Scientist: The target is a DNA-binding helix-turn-helix protein from Solobacterium, with this sequence: MKYIGGDGIMNYPIVSLSATGDNIRRLRKERKVKTSELADYLGFSDVQAVYKWERGECLPTLENCFALSKYLHVQVEDILVCMDEMPSLFLSLGL

The starting minibinder is: SRKMFEQLADKLISSIRKYREAGDKEKAQNADYIGLLANRTLRKNGMMDLAQYLLEALEEFAAQ

Predicted structure:
């Protein structure tokens, strides 16, 4: 999915879907939380969204990231796994 | 430099607000992710006050 933030580089994919999904699964299992329990906490009617995240098919929204961080007791900025950090970020903002 | 990080945080917040107000969900979602990564970068560089500033703005957007 392509996003345009006025500099073009903002579309650059810097978040790894598969690594983020693996990270969510790892954090959940370390805390002995079932996918159903997580889905219930997030207000989902089934586990489909959680499965999709863990399989790397999509990313949680910002709201989902905050809820995940609260339930799993991690910093919200540690949910996503990126492929690059500082240089890509500055290029994305034209700095 | 601290000035570059201040510009980063401010530009991200304004970008997220702009895309949300325009109803551009895809651009807003991408900017949200970059915001979280920028927050991590601020924390790693010891800019804890800026990281908290950005985090509070992100949390406010998430609650909308």
């Amino acid at each position: 999915m392509k996003y345009i933030g006025g500099d073009g580089i903002m579309n650059y994919p810097i978040v790894s879907l598969s690594a983020t999904g693996d990270n969510i699964r790892r954090l959940r299992k370390e805390r002995k939380v079932k996918t159903s329990e997580l889905a219930d906490y997030l207000g989902f009617s089934d586990v489909q969204a959680v499965y999709k995240w863990e399989r790397g098919e999509c990313l949680p929204t910002l709201e989902n990231c905050f809820a995940l961080s609260k339930y799993l007791h991690v910093q919200v900025e540690d949910i996503l796994v990126c492929m690059d950090e500082m240089p890509s970020l500055f290029l994305s903002l034209g700095l | 430099s601290r000035k570059m990080f201040e510009q980063l945080a401010d530009k991200l917040i304004s970008s997220i607000r702009k895309y949300r107000e325009a109803g551009d969900k895809e651009k807003a979602q991408n900017a949200d992710y970059i915001g979280l990564l920028a927050n991590r970068t601020l924390r790693k560089n010891g800019m804890m006050d800026l990281a908290q500033y950005l985090l509070e703005a992100l949390e406010e957007f998430a609650a909308q």

All structures and changes in binding here are computed predictions, with no measurement to confirm them.

The first step edits the binder from F to Y at position 5 and L to D at position 37. F5 touches target M86 and F90, and L37 touches target I14 and C82. Would this likely compromise the binder's hold?

Colleague: Yes, likely severely, so the start remains the baseline. No reliable bound arrangement emerges. Burying a charge at position 37 is a plausible cause, though the edits aren't separated.

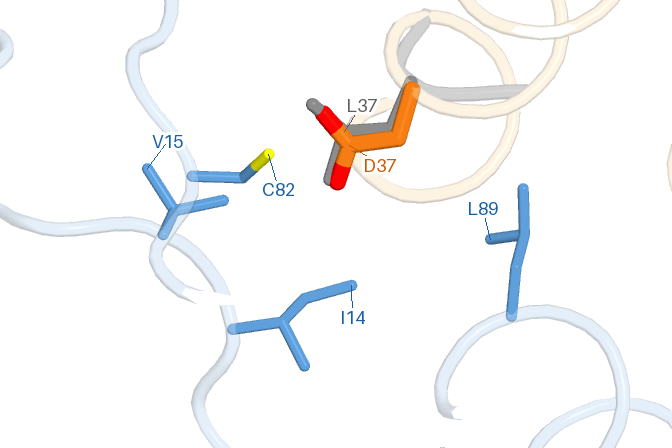
L to D at binder position 37, overlaid on the baseline pose, with the old side chain gray, the new one orange, and target I14, V15, C82 and L89 blue. Only one of the repeated predictions is pictured each time, with dashes for its possible hydrogen bonds; the text counts only contacts that most of the models share.

Scientist: Binder N39 hydrogen-bonds to target E77. I'm curious whether N to R at position 39 leaves the target bound more firmly.

Colleague: Yes, far more firmly in the prediction, and this becomes the baseline. R39 lies against E77 and forms a salt bridge with it. A long, positive side chain seems well suited to this acidic spot.

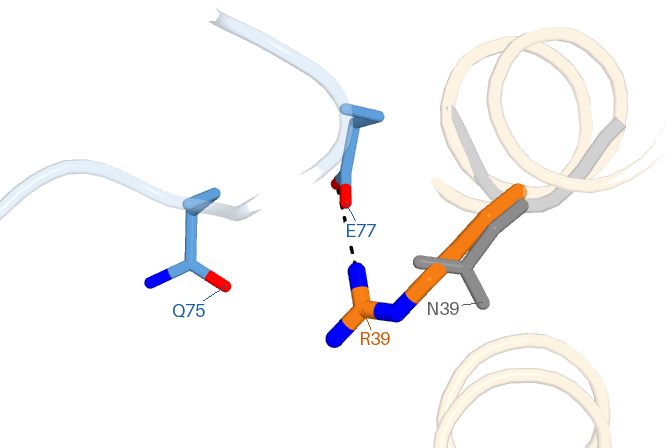
N to R at binder position 39, with target Q75 and E77.

Scientist: Now take R to Y at position 39 and R to K at position 40. Binder R39 pairs with target E77, while R40 touches E77, bridges to target E85 and hydrogen-bonds to the backbone of E77 and L80. Is this a stronger or weaker candidate?

Colleague: Much weaker, by prediction. Both new residues still touch E77, but their salt bridges and backbone bonds are gone, which probably explains the loss.

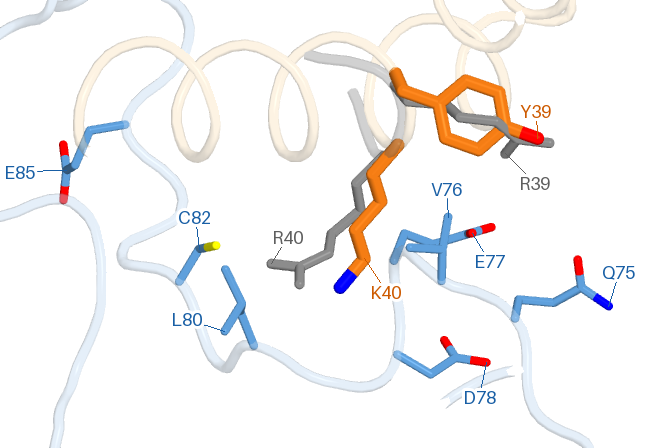
R to Y at binder position 39 and R to K at 40, with target E77, D78, L80 and E85.

Scientist: Binder I34 contacts target P13 and L89, and T41 contacts target M86. Does I to Y at position 34, with T to R at position 41, strengthen binding?

Colleague: No, predicted binding gets far weaker, and the binder has no convincing placement. Either larger side chain could crowd these nonpolar contacts.

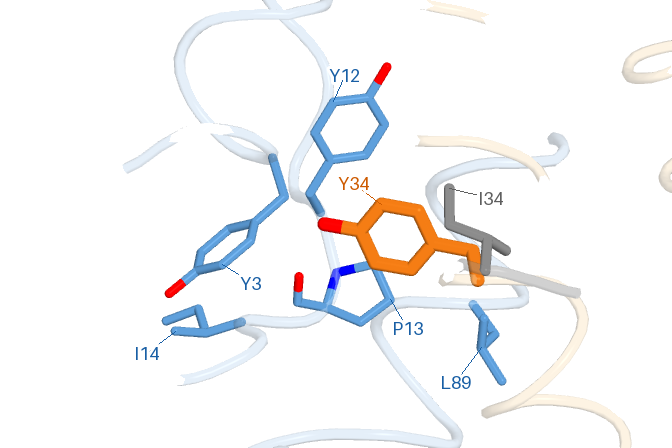
I to Y at binder position 34, overlaid on the baseline pose, with target Y12, P13 and L89.

Scientist: This step combines L to K at position 36 with R to N at position 39. Binder L36 nestles among target L62, C65, V76, E77 and L80, and R39 pairs with E77. Would the hold likely suffer?

Colleague: Yes, a large loss is predicted, with no dependable docking. The start docks with N39, so the further damage points to K36, probably because it puts a charge in a mostly hydrophobic pocket.

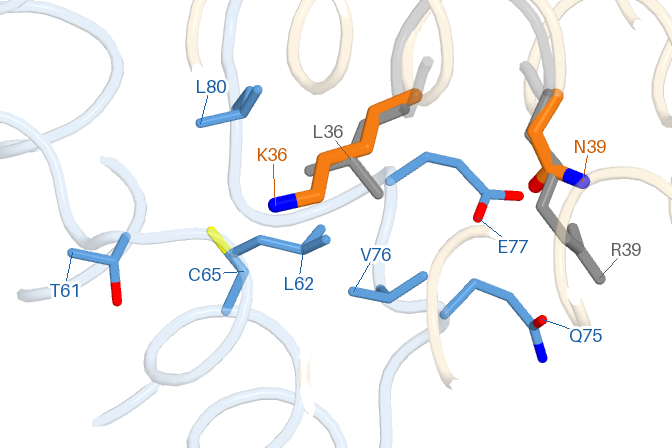
L to K at binder position 36 and R to N at 39, overlaid on the baseline pose, with target L62, C65, V76, E77 and L80.

Scientist: In the binder's third helix, L55 rests on target F66. I wonder whether L to W at position 55 holds the target more firmly than the baseline does.

Colleague: No, far less firmly, as modelled. W55 reaches target F66 and V76, but binder L36 loses target C65 and E77, and R39 packs less closely against E77. The bulky ring may displace the neighbouring helix.

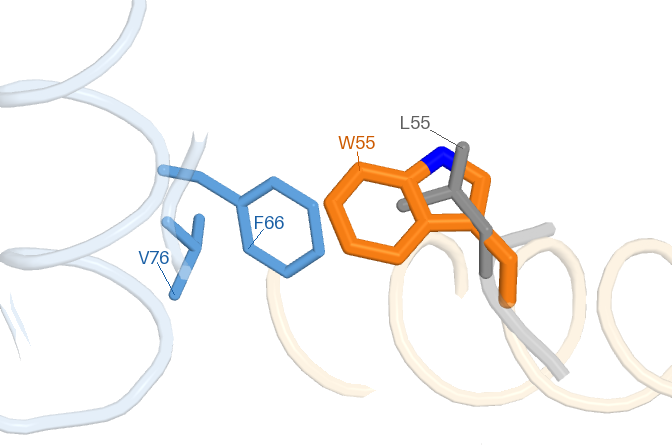
L to W at binder position 55, with target F66 and V76.

Scientist: Binder K11 touches target L93, and N30 only grazes target Y3. Would K to R at position 11, with N to Q at position 30, make a stronger or weaker candidate?

Colleague: Neither; it is predicted to be equivalent, so the baseline stays. R11 hydrogen-bonds to the backbone of L93, and Q30 meets target Y12 through packing and a backbone hydrogen bond. Such bonds may do little more than replace bonds to water.

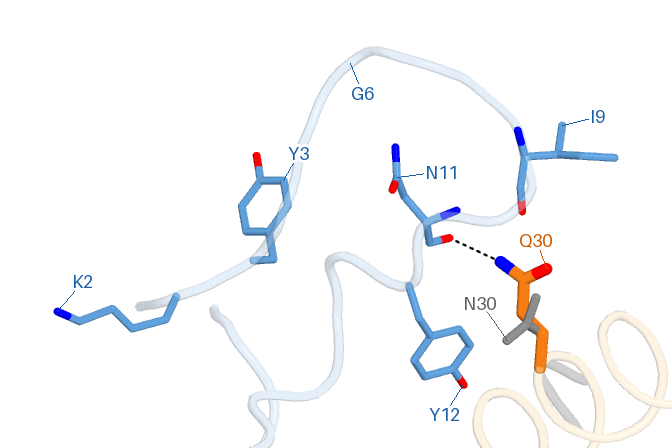
N to Q at binder position 30, with target Y3, N11 and Y12.

Scientist: Returning to binder L55, which sits against target F66, does L to N at position 55 strengthen binding?

Colleague: No, computed binding gets much weaker. N55 hardly reaches F66, and binder L36 loses target C65, E77 and L80. A short, polar residue probably leaves the aromatic ring poorly covered and loosens the packing nearby.

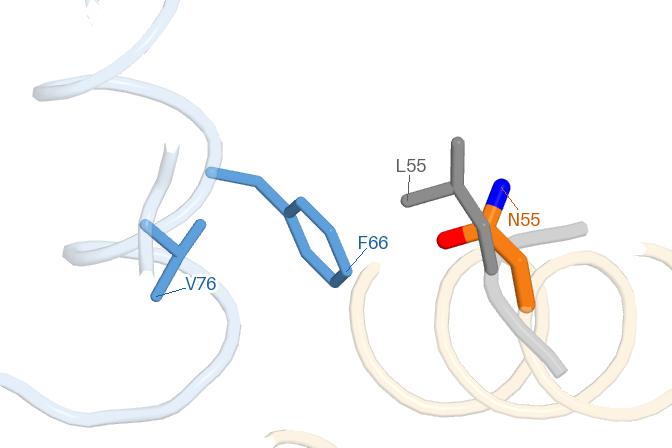
L to N at binder position 55, with target F66 and V76.

Scientist: Binder M4 lies on target F90, and L36 fills the pocket around target L62, C65 and V76. Would M to F at position 4, with L to K at position 36, likely compromise the hold?

Colleague: Yes, likely by a wide margin, and no trustworthy complex is predicted. Both K36 variants fare this way, which again suggests a buried charge. The effect of F4 alone is unknown.

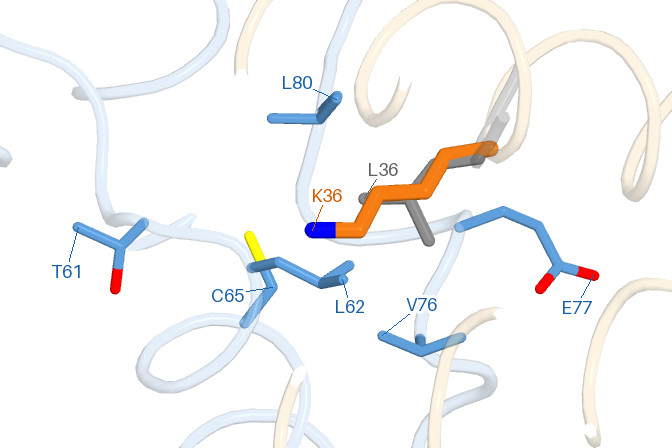
L to K at binder position 36, overlaid on the baseline pose, with target L62, C65, V76 and L80.

Scientist: Binder D32 leans on target L62. I'd like to know whether D to E at position 32 leaves the target bound more firmly.

Colleague: No, about as firmly in the model, and the edit isn't kept. E32 still touches L62 and carries the same charge, so the extra length apparently adds little.

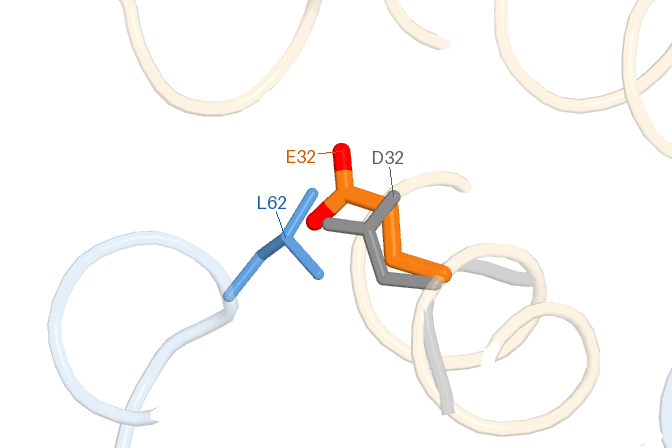
D to E at binder position 32, with target L62.

Scientist: Next come I to M at position 34 and R to K at position 40. Binder I34 touches target P13 and L89, while R40 bonds to target E85 and the backbone of E77 and L80. Would this candidate be stronger or weaker?

Colleague: Stronger, the prediction suggests, and both edits enter the baseline. M34 keeps P13 and L89 and adds target Y12 and L93, while K40 only rests against E77. Flexible methionine may fit this nonpolar surface well enough to offset the lost bonds, but neither edit is tried alone.

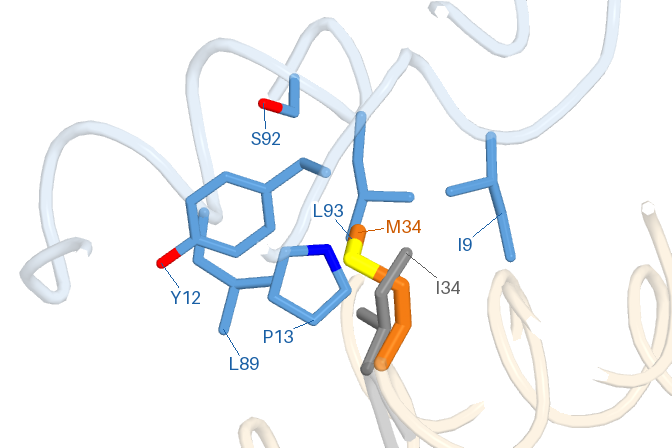
I to M at binder position 34, with target Y12, P13, L89 and L93.

Scientist: Binder L55 still contacts target F66. Does L to M at position 55 strengthen binding?

Colleague: No, binding is expected to get far weaker. M55 keeps F66, and binder Y33 loses target P13, which hardly explains so large a drop. With W, N and M all faring poorly, leucine's particular shape may matter.

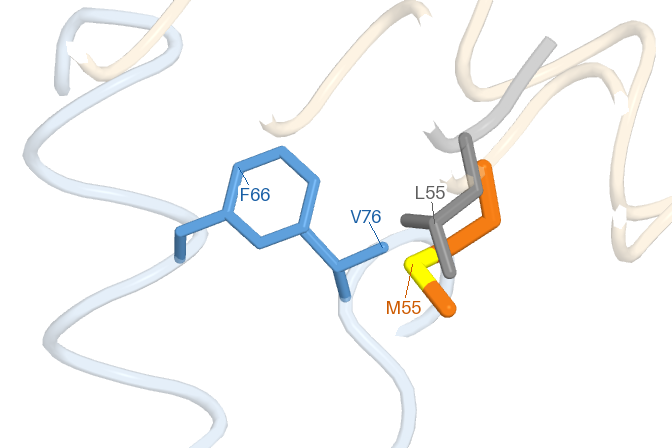
L to M at binder position 55, with target F66 and V76.

Scientist: Neither A31 nor Q64 of the binder touches the target consistently. Would A to W at position 31, with Q to K at position 64, likely compromise the hold?

Colleague: Unlikely; the predicted hold stays about the same, and the baseline is unchanged. W31 reaches target L93, while K64 finds no lasting partner. Extra contact evidently need not bring a gain.

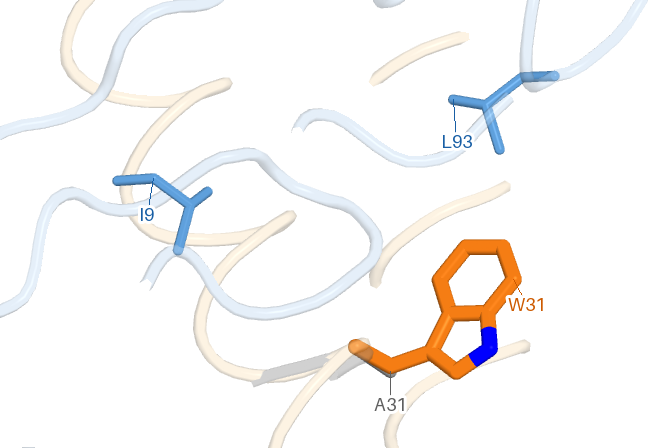
A to W at binder position 31, with target I9 and L93.

Scientist: In the binder's first helix, L12 presses against target L93. I'm curious whether L to S at position 12 leaves the target bound more firmly.

Colleague: Yes, more firmly by prediction, making this the baseline. S12 only brushes L93, and binder K11 gains target L95, while binder Y33 loses target P13 and M34 loses L93. These contacts don't readily explain the gain, though a smaller residue might let the target's end settle differently.

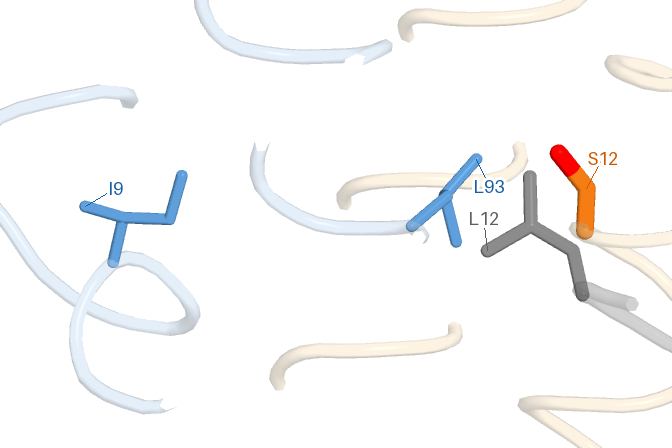
L to S at binder position 12, with target I9 and L93.

Scientist: Binder N30 has no regular target partner in this baseline. Would N to R at position 30 give a stronger or weaker candidate?

Colleague: Neither; it seems equivalent in the model, so N30 stays. R30 hydrogen-bonds to the backbone of target L95, but binder Q7, L8 and K11 lose their contact with L95. The changes may simply cancel.

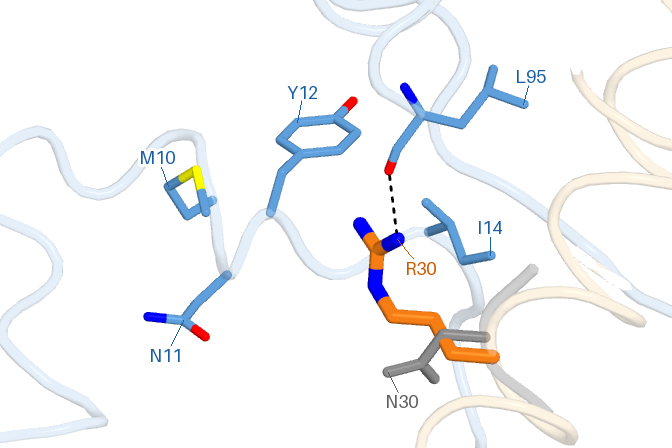
N to R at binder position 30, with target M10, Y12 and L95.

Scientist: Binder D32 touches target L62, and K44 forms a salt bridge with target E85. Does D to N at position 32, with K to R at position 44, strengthen binding?

Colleague: No, predicted binding gets weaker. Both new residues keep those contacts, but binder R43 loses its packing against target E77 and its salt bridge to D78. That indirect loss may be the cause, and either edit could be responsible.

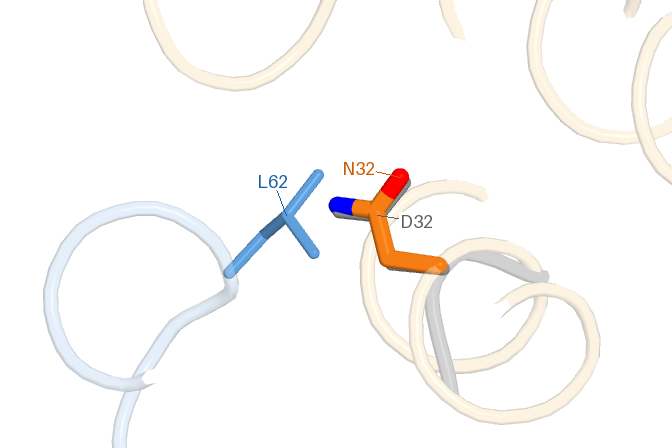
D to N at binder position 32, with target L62.

Scientist: This step pairs N to Q at position 30 with Y to D at position 33. Binder N30 lacks a stable contact, while Y33 lies across target L59, P60 and L80 and hydrogen-bonds to the P60 backbone. Would the hold likely be compromised?

Colleague: Yes, heavily, according to the prediction, and no credible bound position remains. Q30 makes little difference in its earlier pairing, so suspicion falls on D33, which replaces a large ring with a short, charged group on a nonpolar surface.

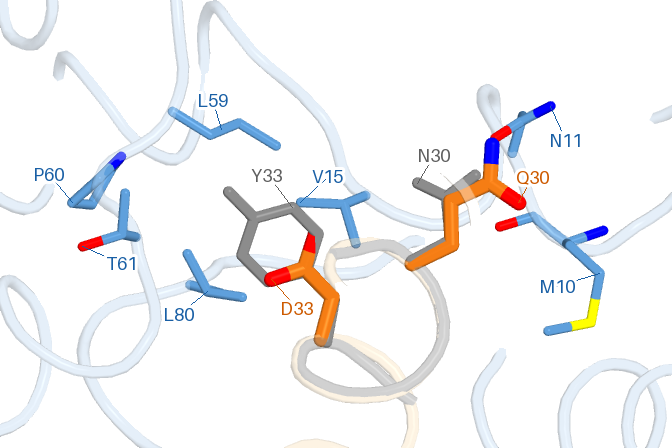
N to Q at binder position 30 and Y to D at 33, overlaid on the baseline pose, with target M10, L59, P60 and L80.

Scientist: Which design ranks best overall?

Colleague: The one carrying L to S at position 12, I to M at position 34, N to R at position 39 and R to K at position 40. It is predicted to bind far better than the start, with a confidently modelled interface. Its sequence is: SRKMFEQLADKSISSIRKYREAGDKEKAQNADYMGLLARKTLRKNGMMDLAQYLLEALEEFAAQ

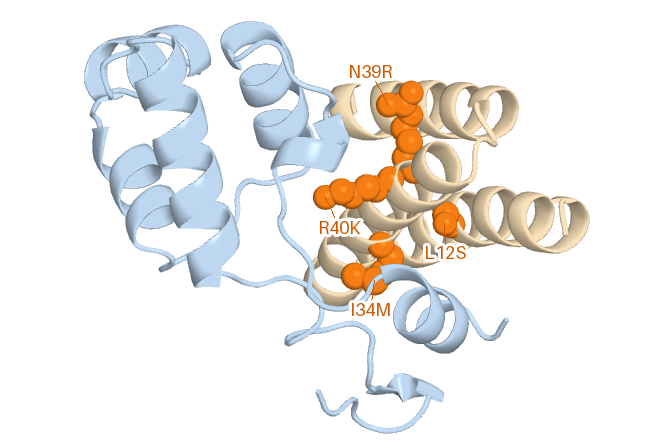
The whole final complex, with the target pale blue, the binder pale orange, and side chains that differ from the start as orange spheres.

Scientist: What does this target want from a binder?

Colleague: The predictions favor a hydrophobic centre on the binder's second helix: Y33 on target L59, P60 and L80, L36 in the pocket around target L62, C65 and V76, and M34 and L37 against target L89. Beside it, they favor positive side chains facing the target's acids, most clearly R39 at E77, along with R43 at E77 and D78 and K44 at E85.

On the flanks, they favor leucine at binder position 55 against target F66, and small serine over leucine at position 12, while binder M4, F5 and L8 cover target M86, L89 and F90. They disfavor charges at binder positions 33, 36 and 37, and the bulkier pair Y34 and R41, although that evidence comes mostly from combined edits. Extra contacts from binder positions 30 and 31 bring no clear predicted benefit.